User: I'm studying a minibinder of 83 residues against the T9SS type A sorting domain-containing protein from Chitinophaga. These are the two chains.
Target sequence: MNFQIQGNNEKGYELIVYNFLGKKMDHLKNLNSKNELILDNYYPGIYIFQLRDKVTGGLIESGKFNVVK
Starting binder: QLNLPDDEEISSSELVELLHRRAREQGDNLDELLPPPPDEGPPVFIYNKEEIRIIVEGFIEQYRSKLTPSVKKAFRELIRELN

The two are predicted to dock like this:
């Protein structure tokens, strides 16, 4: 899955992905304007991403996505 | 039957409790497949009916070899009740 970060501060951000139980699936610590999340080992279902500021831990954006196989 | 508050949305905790209850009604225990939330974790997530259906269908697929036929049937009936 490819995704883009809008704005000027992507270098200060990290992405965390959780399954529906809240278990951490991935943690992307170094983001660019264009990024890739590898979903090959994800089972079908709903997942949650959280984009956070690395320094403050503040939530920038959160959303849900569906893995379909 | 299904006790959804006004049938719109439930929390991740409520969904997990529902799945545990439906499995226990079939004589099974899902403690290993549905562990408690981690000590340090995200905020409570809220799911609508469509998301619940996708989650439960995916759970059945992920654990099809570990779920008994009666539990799978109970979970498919749960999905029908969401209509």
């Amino acid at each position: 899955m490819n995704f883009q970060i809008q704005g000027n501060n992507e270098k200060g951000y990290e992405l965390i992905v959780y399954n529906f139980l809240g278990k951490k699936m991935d943690h992307l610590k170094n983001l660019n304007s264009k990024n890739e999340l590898i979903l090959d080992n994800y089972y079908p279902g709903i997942y949650i991403f959280q984009l956070r500021d690395k320094v403050t831990g503040g939530l920038i954006e959160s959303g849900k996505f569906n893995v379909v196989k | 039957q299904l006790n959804l508050p006004d049938d719109e949305e439930i929390s991740s905790s409520e969904l997990v409790e529902l799945l545990h209850r439906r499995a226990r009604e079939q004589g099974d225990n899902l403690d290993e497949l549905l562990p408690p939330p981690p000590d340090e974790g995200p905020p409570v997530f809220i799911y609508n009916k469509e998301e619940i259906r996708i989650i439960v269908e995916g759970f059945i697929e992920q654990y099809r070899s570990k779920l008994t036929p009666s539990v799978k049937k109970a979970f498919r009936e749960l999905i029908r009740e969401l209509n």
How does the starting design sit on the target?

Reply: It uses a loop and the helix after it. In the loop, the binder's F45 rests against the target's Y18 and I48, while Y47 covers the target's F20, I48 and K64 and its side chain hydrogen-bonds to F20's backbone. Between them, I46 hydrogen-bonds to the target's K64 through its own backbone. On the helix, E51 forms a salt bridge with K64, I54 and I55 cover G45, I46, N66 and F20, and F59 also meets F20. E61 and Q62 reach P44 and Y43. Structures and rankings here are all computed; nobody has measured binding.

User: The first variant has three edits: I to E at position 46, Y to Q at position 47 and E to I at position 61. What happens?

Reply: In the parent, I46 offers K64 a backbone hydrogen bond, Y47 covers F20, I48 and K64, and E61 touches P44. Predicted binding is greatly reduced, and the parent stays. The model settles on no reliable pose, so there are no new contacts to read. Losing Y47's aromatic ring may contribute, but the three edits can't be separated.

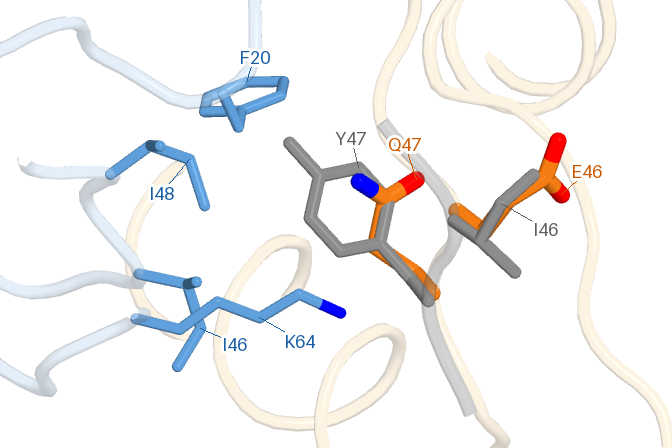
I46 and Y47 (gray) and their replacements E46 and Q47 (orange), near the target's F20, I46, I48 and K64 (blue). Here and below, any dashes link polar atoms that lie close in one sampled model; some don't hold up in repeat predictions, and the text doesn't count them.

User: What about a single edit, I to V at position 46?

Reply: That residue's listed contact is the backbone hydrogen bond to the target's K64. Predicted binding is essentially unchanged, so the parent is kept. V46 makes the same bond, and neighboring Y47 now also touches the target's I46. Probably the swap matters little because V is nonpolar too, only slightly smaller.

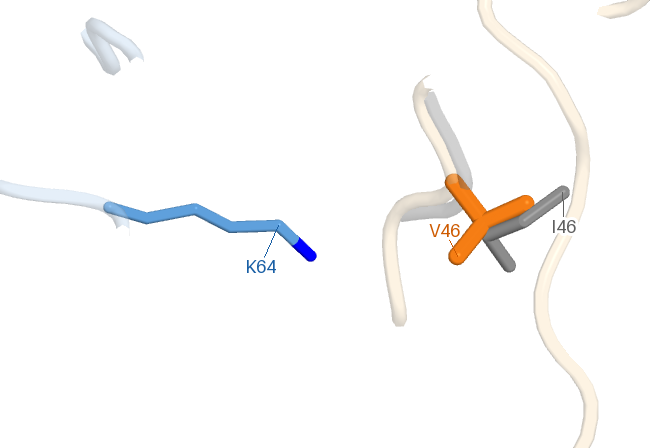
The edit I to V at position 46, with the target's K64.

User: Now take I to V at position 46 with E to R at position 51, G to A at position 58 and F to H at position 59.

Reply: E51 is the salt-bridge partner of the target's K64, G58 only grazes P44, and F59 lies against F20. This variant ranks far worse than the parent, which stays, and its predicted pose is unreliable. V46 alone is neutral, so suspicion falls on the other three. R51 would put a positive charge near K64, a likely source of repulsion, though no variant isolates it.

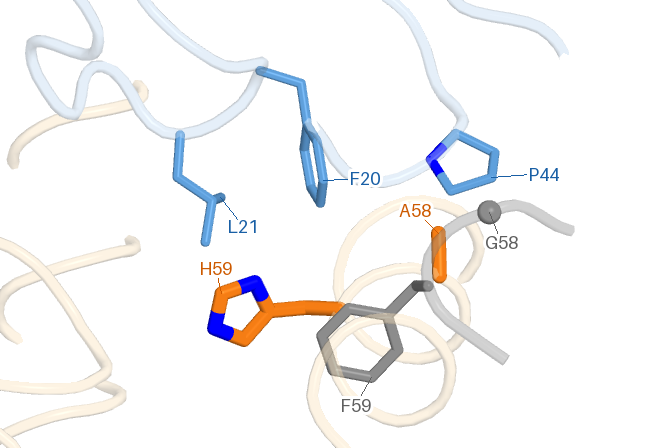
The edits G to A at position 58 and F to H at position 59, with the target's F20, L21 and P44.

User: Next: L to I at position 15, P to S at position 42, E to P at position 51 and I to V at position 55.

Reply: L15 brushes F20, P42 touches Y18 and G22, E51 pairs with K64, and I55 covers F20 and I46. Predicted binding is reduced, and the parent stands. The binder shifts: I15 and V55 now reach L21, S42 has only a glancing contact with G22, and P51 has no lasting contact. The backbone bond from I46 to K64 also disappears. Losing E51's negative charge beside K64 is a plausible contributor.

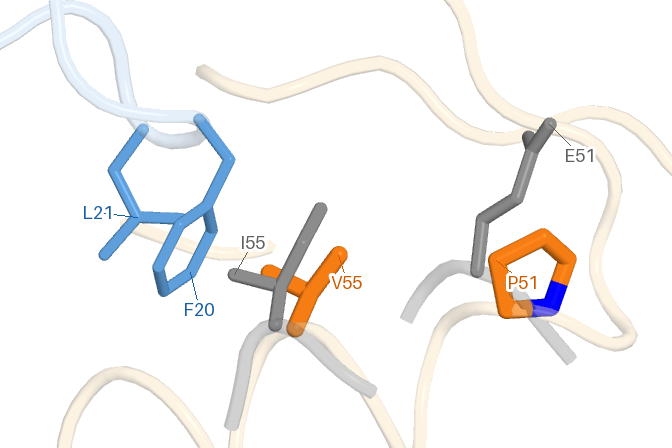
The edits E to P at position 51 and I to V at position 55, with the old binder laid onto the new pose near the target's F20 and L21.

User: And V to L at position 16, P to L at position 42, I to L at position 46 and E to Q at position 61?

Reply: V16 grazes L21, P42 touches Y18 and G22, I46 holds K64 through its backbone, and E61 meets P44. The variant ranks worse, so the parent remains. L42 gives up Y18 and G22 for slight contact with Q50, while positions 16, 46 and 61 keep their contacts. The lost contacts at 42 may matter, but the edits come as a group.

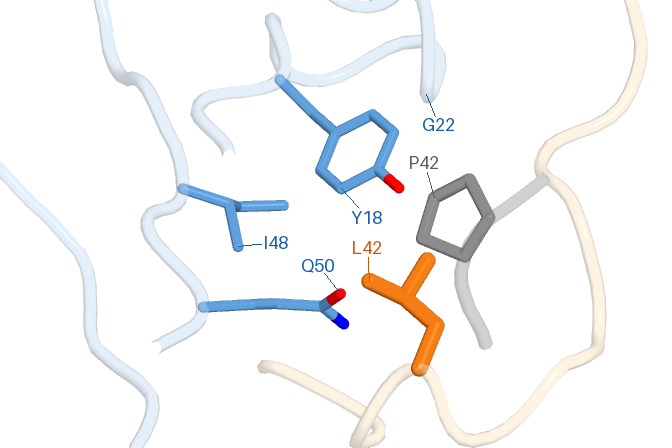
The edit P to L at position 42, with the target's Y18, G22, I48 and Q50.

User: What does I to F at position 46 do by itself?

Reply: I46 still contributes its backbone hydrogen bond to the target's K64. Predicted binding is improved, and this variant becomes the parent. As the only edit, F46 earns the credit, yet it keeps the same backbone bond and gains no listed contact. The contacts don't explain the gain.

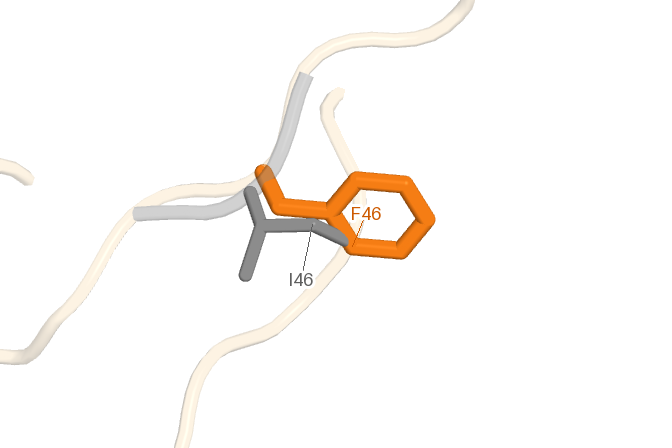
The edit I to F at position 46, where no target residue is close enough to be drawn.

User: From that parent, try V to I at position 16, F to L at position 45, F to W at position 46 and I to T at position 54.

Reply: V16 grazes L21, F45 covers Y18, G22 and I48, F46 holds K64 through its backbone, and I54 covers G45, I46 and N66. Predicted binding falls a long way, and the parent is retained. L45 keeps only I48, and T54 loses N66. W46 keeps the backbone bond, and I16 gains firmer contact with L21. Losing the aromatic ring at 45 probably hurts, though other edits may share the blame.

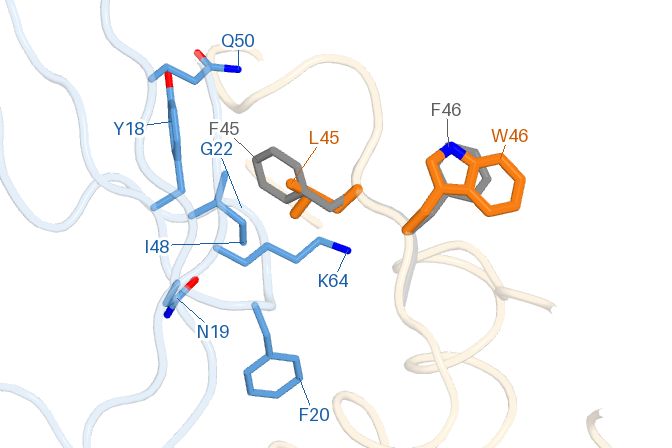
The edits F to L at position 45 and F to W at position 46, with the target's Y18, N19, F20, G22, I48, Q50 and K64.

User: How about F to I at position 46, Y to F at position 47, I to W at position 55 and Q to F at position 62?

Reply: The parent has F46's backbone bond to K64, Y47 over F20, I46, I48 and K64, I55 against F20 and I46, and Q62 against Y43. The variant ranks far worse and isn't carried forward. No dependable pose emerges, so contacts can't explain the drop. I46 was present in the starting design, so it is unlikely to be the whole cause; the much larger W55 may fit poorly.

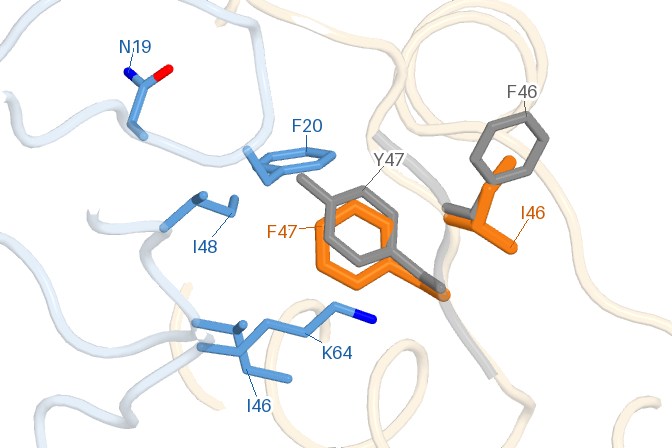
The edits F to I at position 46 and Y to F at position 47, with the target's N19, F20, I46, I48 and K64.

User: Then L to V at position 15, I to V at position 54 and I to D at position 55?

Reply: L15 touches F20, I54 covers G45, I46 and N66, and I55 covers F20 and I46. Predicted binding is sharply reduced, leaving the parent in place. The model finds no trustworthy pose. D55 would place a negative charge where a nonpolar side chain meets F20 and I46, which is probably unfavorable, but its share is unknown.

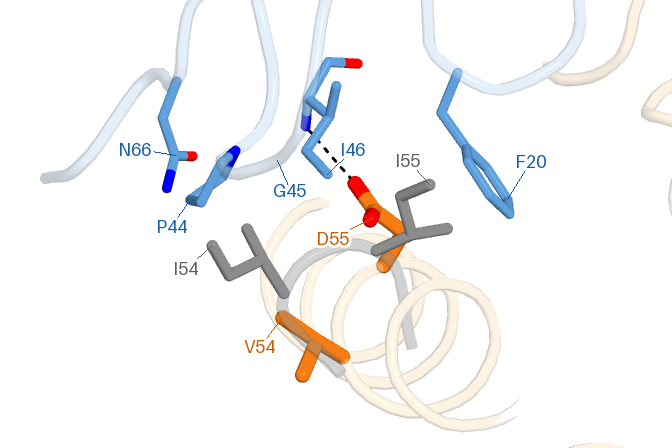
The edits I to V at position 54 and I to D at position 55, with the target's F20, P44, G45, I46 and N66.

User: What of P to A at position 42, F to H at position 46 and I to V at position 55?

Reply: P42 touches Y18 and G22, F46 bonds to K64 through its backbone, and I55 meets F20 and I46. This ranks far worse than the parent, which is kept, and the predicted pose is too uncertain to read. Together the edits trim nonpolar bulk and make position 46 more polar, a possible reason that can't be pinned to one residue.

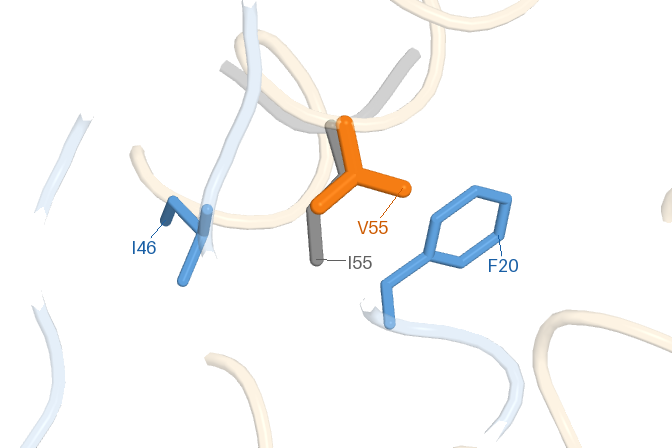
The edit I to V at position 55, with the target's F20 and I46.

User: Consider P to I at position 42, Y to F at position 47 and K to R at position 73.

Reply: P42 touches Y18 and G22, Y47 covers F20, I46, I48 and K64 and hydrogen-bonds to F20's backbone, and K73 has no lasting contact. Predicted binding is unchanged, near enough, and the parent stays. F47 loses the hydrogen bond but covers the same four residues, while I42 loses its contacts. The retained aromatic ring likely helps to offset these losses.

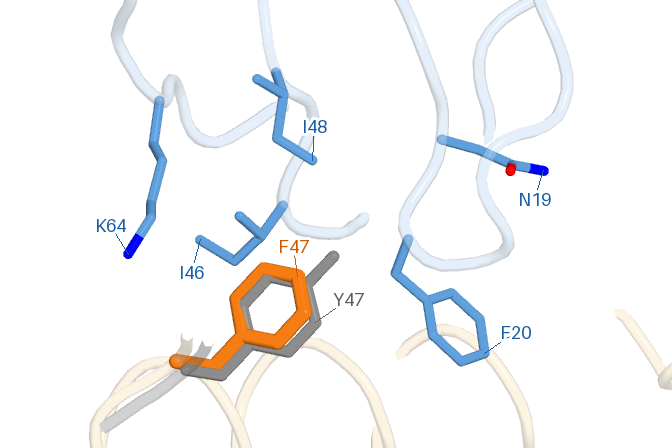
The edit Y to F at position 47, with the target's N19, F20, I46, I48 and K64.

User: And Q to L at position 62 alone?

Reply: Q62 rests against the target's Y43. The variant ranks worse, so the parent holds. L62 still touches Y43, so the listed contacts don't explain the loss, but as a lone edit it is responsible.

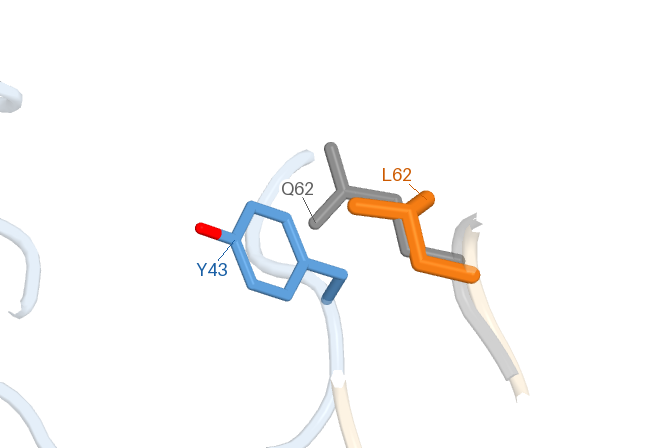
The edit Q to L at position 62, with the target's Y43.

User: Next, E to F at position 9, E to D at position 51 and Q to E at position 62.

Reply: E9 comes near K64, E51 both covers and pairs with K64 while touching I46, and Q62 meets Y43. Predicted binding drops steeply, and the parent is unchanged. D51 keeps the salt bridge but loses the packing, E62 still touches Y43, and F9 makes no lasting contact. Removing E9's negative charge near K64 may contribute; the edits aren't separated.

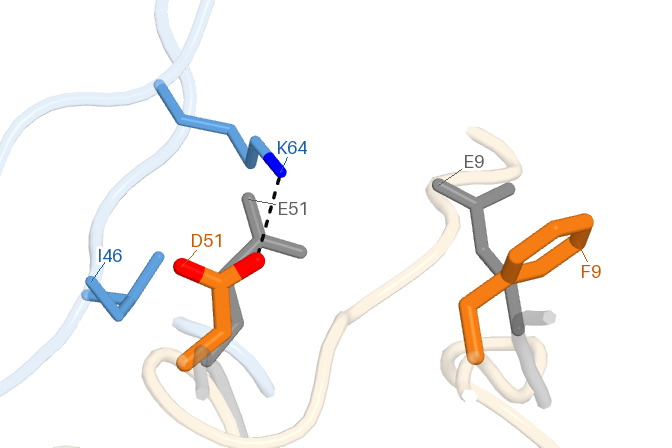
The edits E to F at position 9 and E to D at position 51, with the target's I46 and K64.

User: What if F becomes I at position 45, Y becomes V at position 47 and I becomes S at position 54?

Reply: These three cover much of the site: F45 on Y18, G22 and I48; Y47 on F20, I46, I48 and K64; I54 on G45, I46 and N66. The variant ranks far worse, and the parent remains. I45 moves to F20, I48 and K64, V47 barely reaches K64, and S54 has only slight contacts. F59 also loses F20. The loss of two aromatic rings is a likely factor, alongside the polar S54.

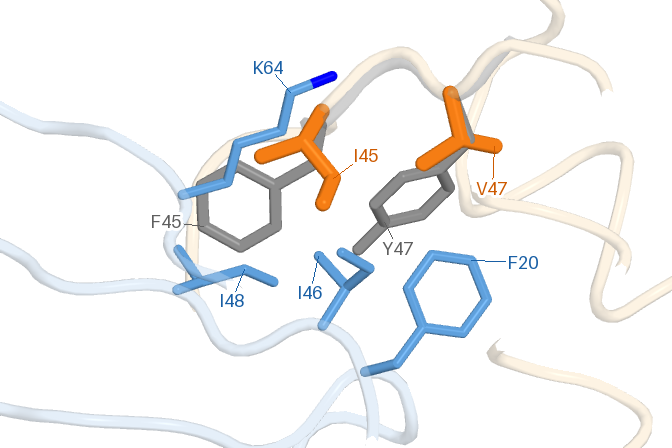
The edits F to I at position 45 and Y to V at position 47, with the old binder laid onto the new pose near the target's F20, I46, I48 and K64.

User: Try V to T at position 16, F to M at position 46, G to E at position 58 and Q to Y at position 62.

Reply: V16 grazes L21, F46 bonds to K64 through its backbone, G58 skims P44, and Q62 touches Y43. Predicted binding is much reduced; the parent stays. E58 gains contact with P44 and G45, and the other three keep theirs. Elsewhere, L15 loses F20 and I54 loses N66. That lost nonpolar contact with F20 may outweigh E58's gains, but no single edit can be blamed.

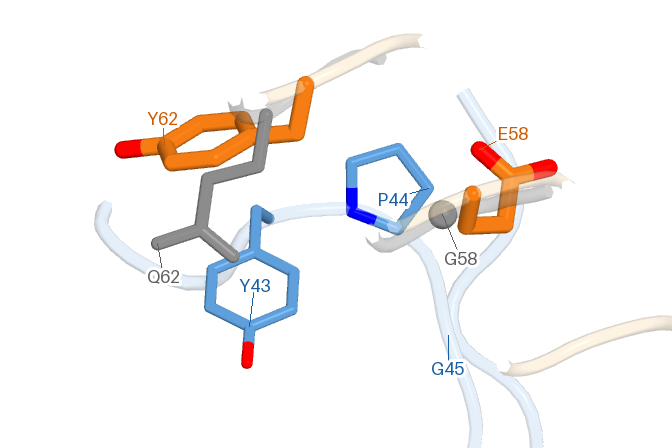
The edits G to E at position 58 and Q to Y at position 62, with the target's Y43, P44 and G45.

User: Now L to I at position 18, P to Q at position 43, Y to F at position 47 and E to D at position 51.

Reply: L18 has no lasting contact, P43 grazes Q50, Y47 covers F20, I46, I48 and K64 and bonds to F20's backbone, and E51 pairs with K64. The variant ranks better and becomes the parent. Q43 touches Y18 and hydrogen-bonds to Q50. F47 keeps its packing without the hydrogen bond, and D51 keeps its salt bridge. E9 now pairs with K64 too, and L19 and L34 reach F20. The extra opposite-charge pairing plausibly helps, but the credit belongs to the group.

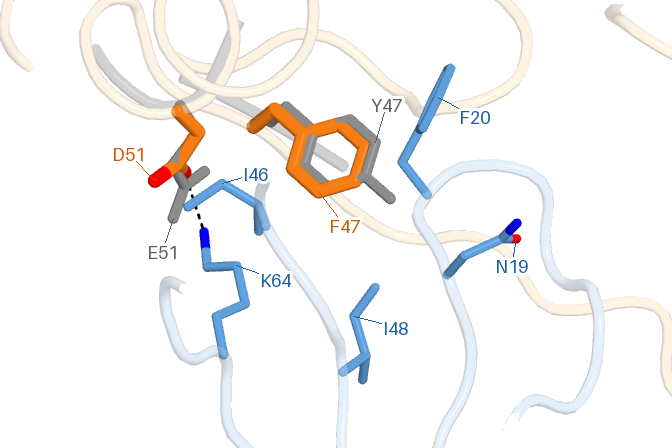
The edits Y to F at position 47 and E to D at position 51, with the target's N19, F20, I46, I48 and K64.

User: From there, Q to E at position 43, F to M at positions 46 and 47, and Q to R at position 62?

Reply: Q43 meets Y18 and Q50, F46 bonds to K64 through its backbone, F47 covers F20, I46, I48 and K64, and Q62 touches Y43. Predicted binding is strongly reduced, so the parent stays. M47 only grazes K64, and E43 loses its contacts. M46 and R62 keep theirs, but E9 loses its salt bridge, and L19 and L34 lose F20. Losing the aromatic ring at 47 probably matters, within a group of four edits.

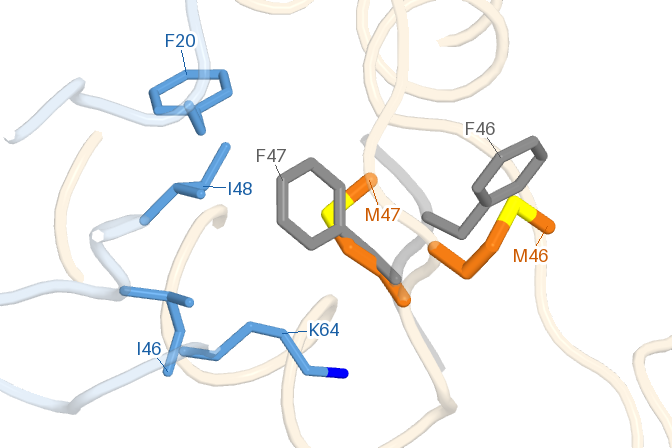
The edits F to M at positions 46 and 47, with the target's F20, I46, I48 and K64.

User: And S to L at position 13, P to K at position 35 and Q to P at position 43?

Reply: S13 has no lasting contact, P35 grazes L21, and Q43 touches Y18 and hydrogen-bonds to Q50. Predicted binding is improved, and the variant becomes the parent. P43 keeps Y18 but loses the bond to Q50; positions 13 and 35 behave as before. P37 now reaches G22 and K23, while L34 loses F20 and L21. With contacts both gained and lost, the reason stays unclear, and the edits share the credit.

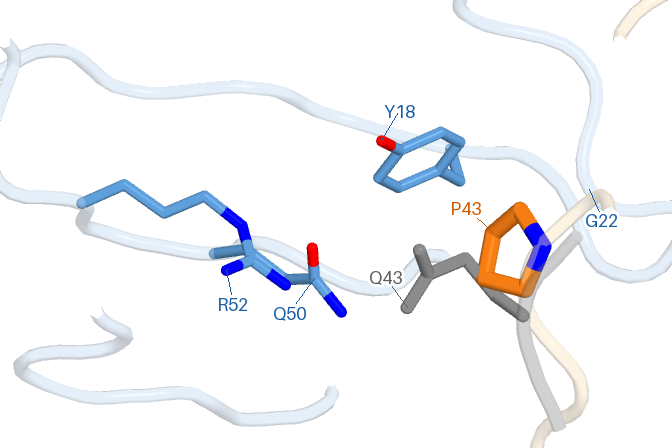
The edit Q to P at position 43, with the target's Y18, G22, Q50 and R52.

User: Which design is best overall, and how does it differ from the start?

Reply: This last variant is the best, and it ranks far better than the starting design. It carries L13, I18, K35, F46, F47 and D51; position 43 is back to P.
Final binder: QLNLPDDEEISSLELVEILHRRAREQGDNLDELLKPPPDEGPPVFFFNKEDIRIIVEGFIEQYRSKLTPSVKKAFRELIRELN

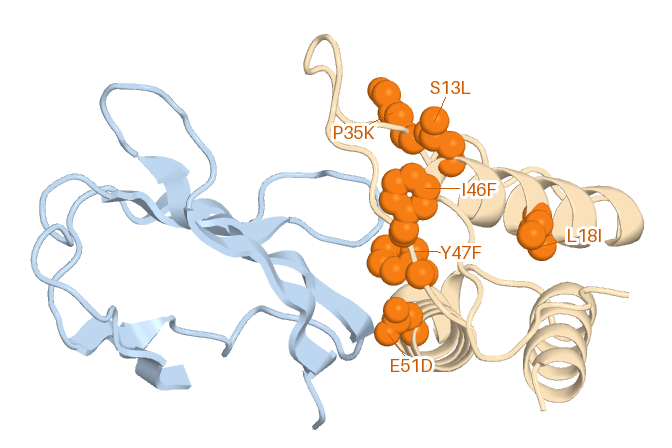
The whole final complex, with the target in pale blue, the binder in pale orange and the side chains that differ from the start as orange spheres.

User: So what does this target want from a binder?

Reply: The predictions favor an aromatic, nonpolar loop beside a helix that combines nonpolar side chains with a negative charge. F45 covers the target's Y18, G22 and I48; both variants that replace it with a smaller nonpolar residue rank far worse, though other edits accompany them. At 47, Y or F can cover F20, I46, I48 and K64, while Q, V and M appear only in much poorer groups. F at 46 has the clearest support, because it improves the prediction alone.

On the helix, I54, I55 and F59 suit the nonpolar surface around F20 and I46. Polar or charged replacements there appear only in variants that rank far worse, and even V at 54 or 55 never appears in a better one. Position 51 favors an acidic residue facing K64: D works in the best design, although it also appears in a poor group, while R and P occur only in worse ones. E9 can add a second salt bridge to K64.

Keep Q at 62, where L alone reduces predicted binding and every other replacement sits in a group that ranks far worse. G58 also looks best left alone, with less certainty. Position 42 seems more forgiving, since I is tolerated there in one group. Above all, avoid giving up the aromatic rings at 45 and 47 or the negative charge facing K64.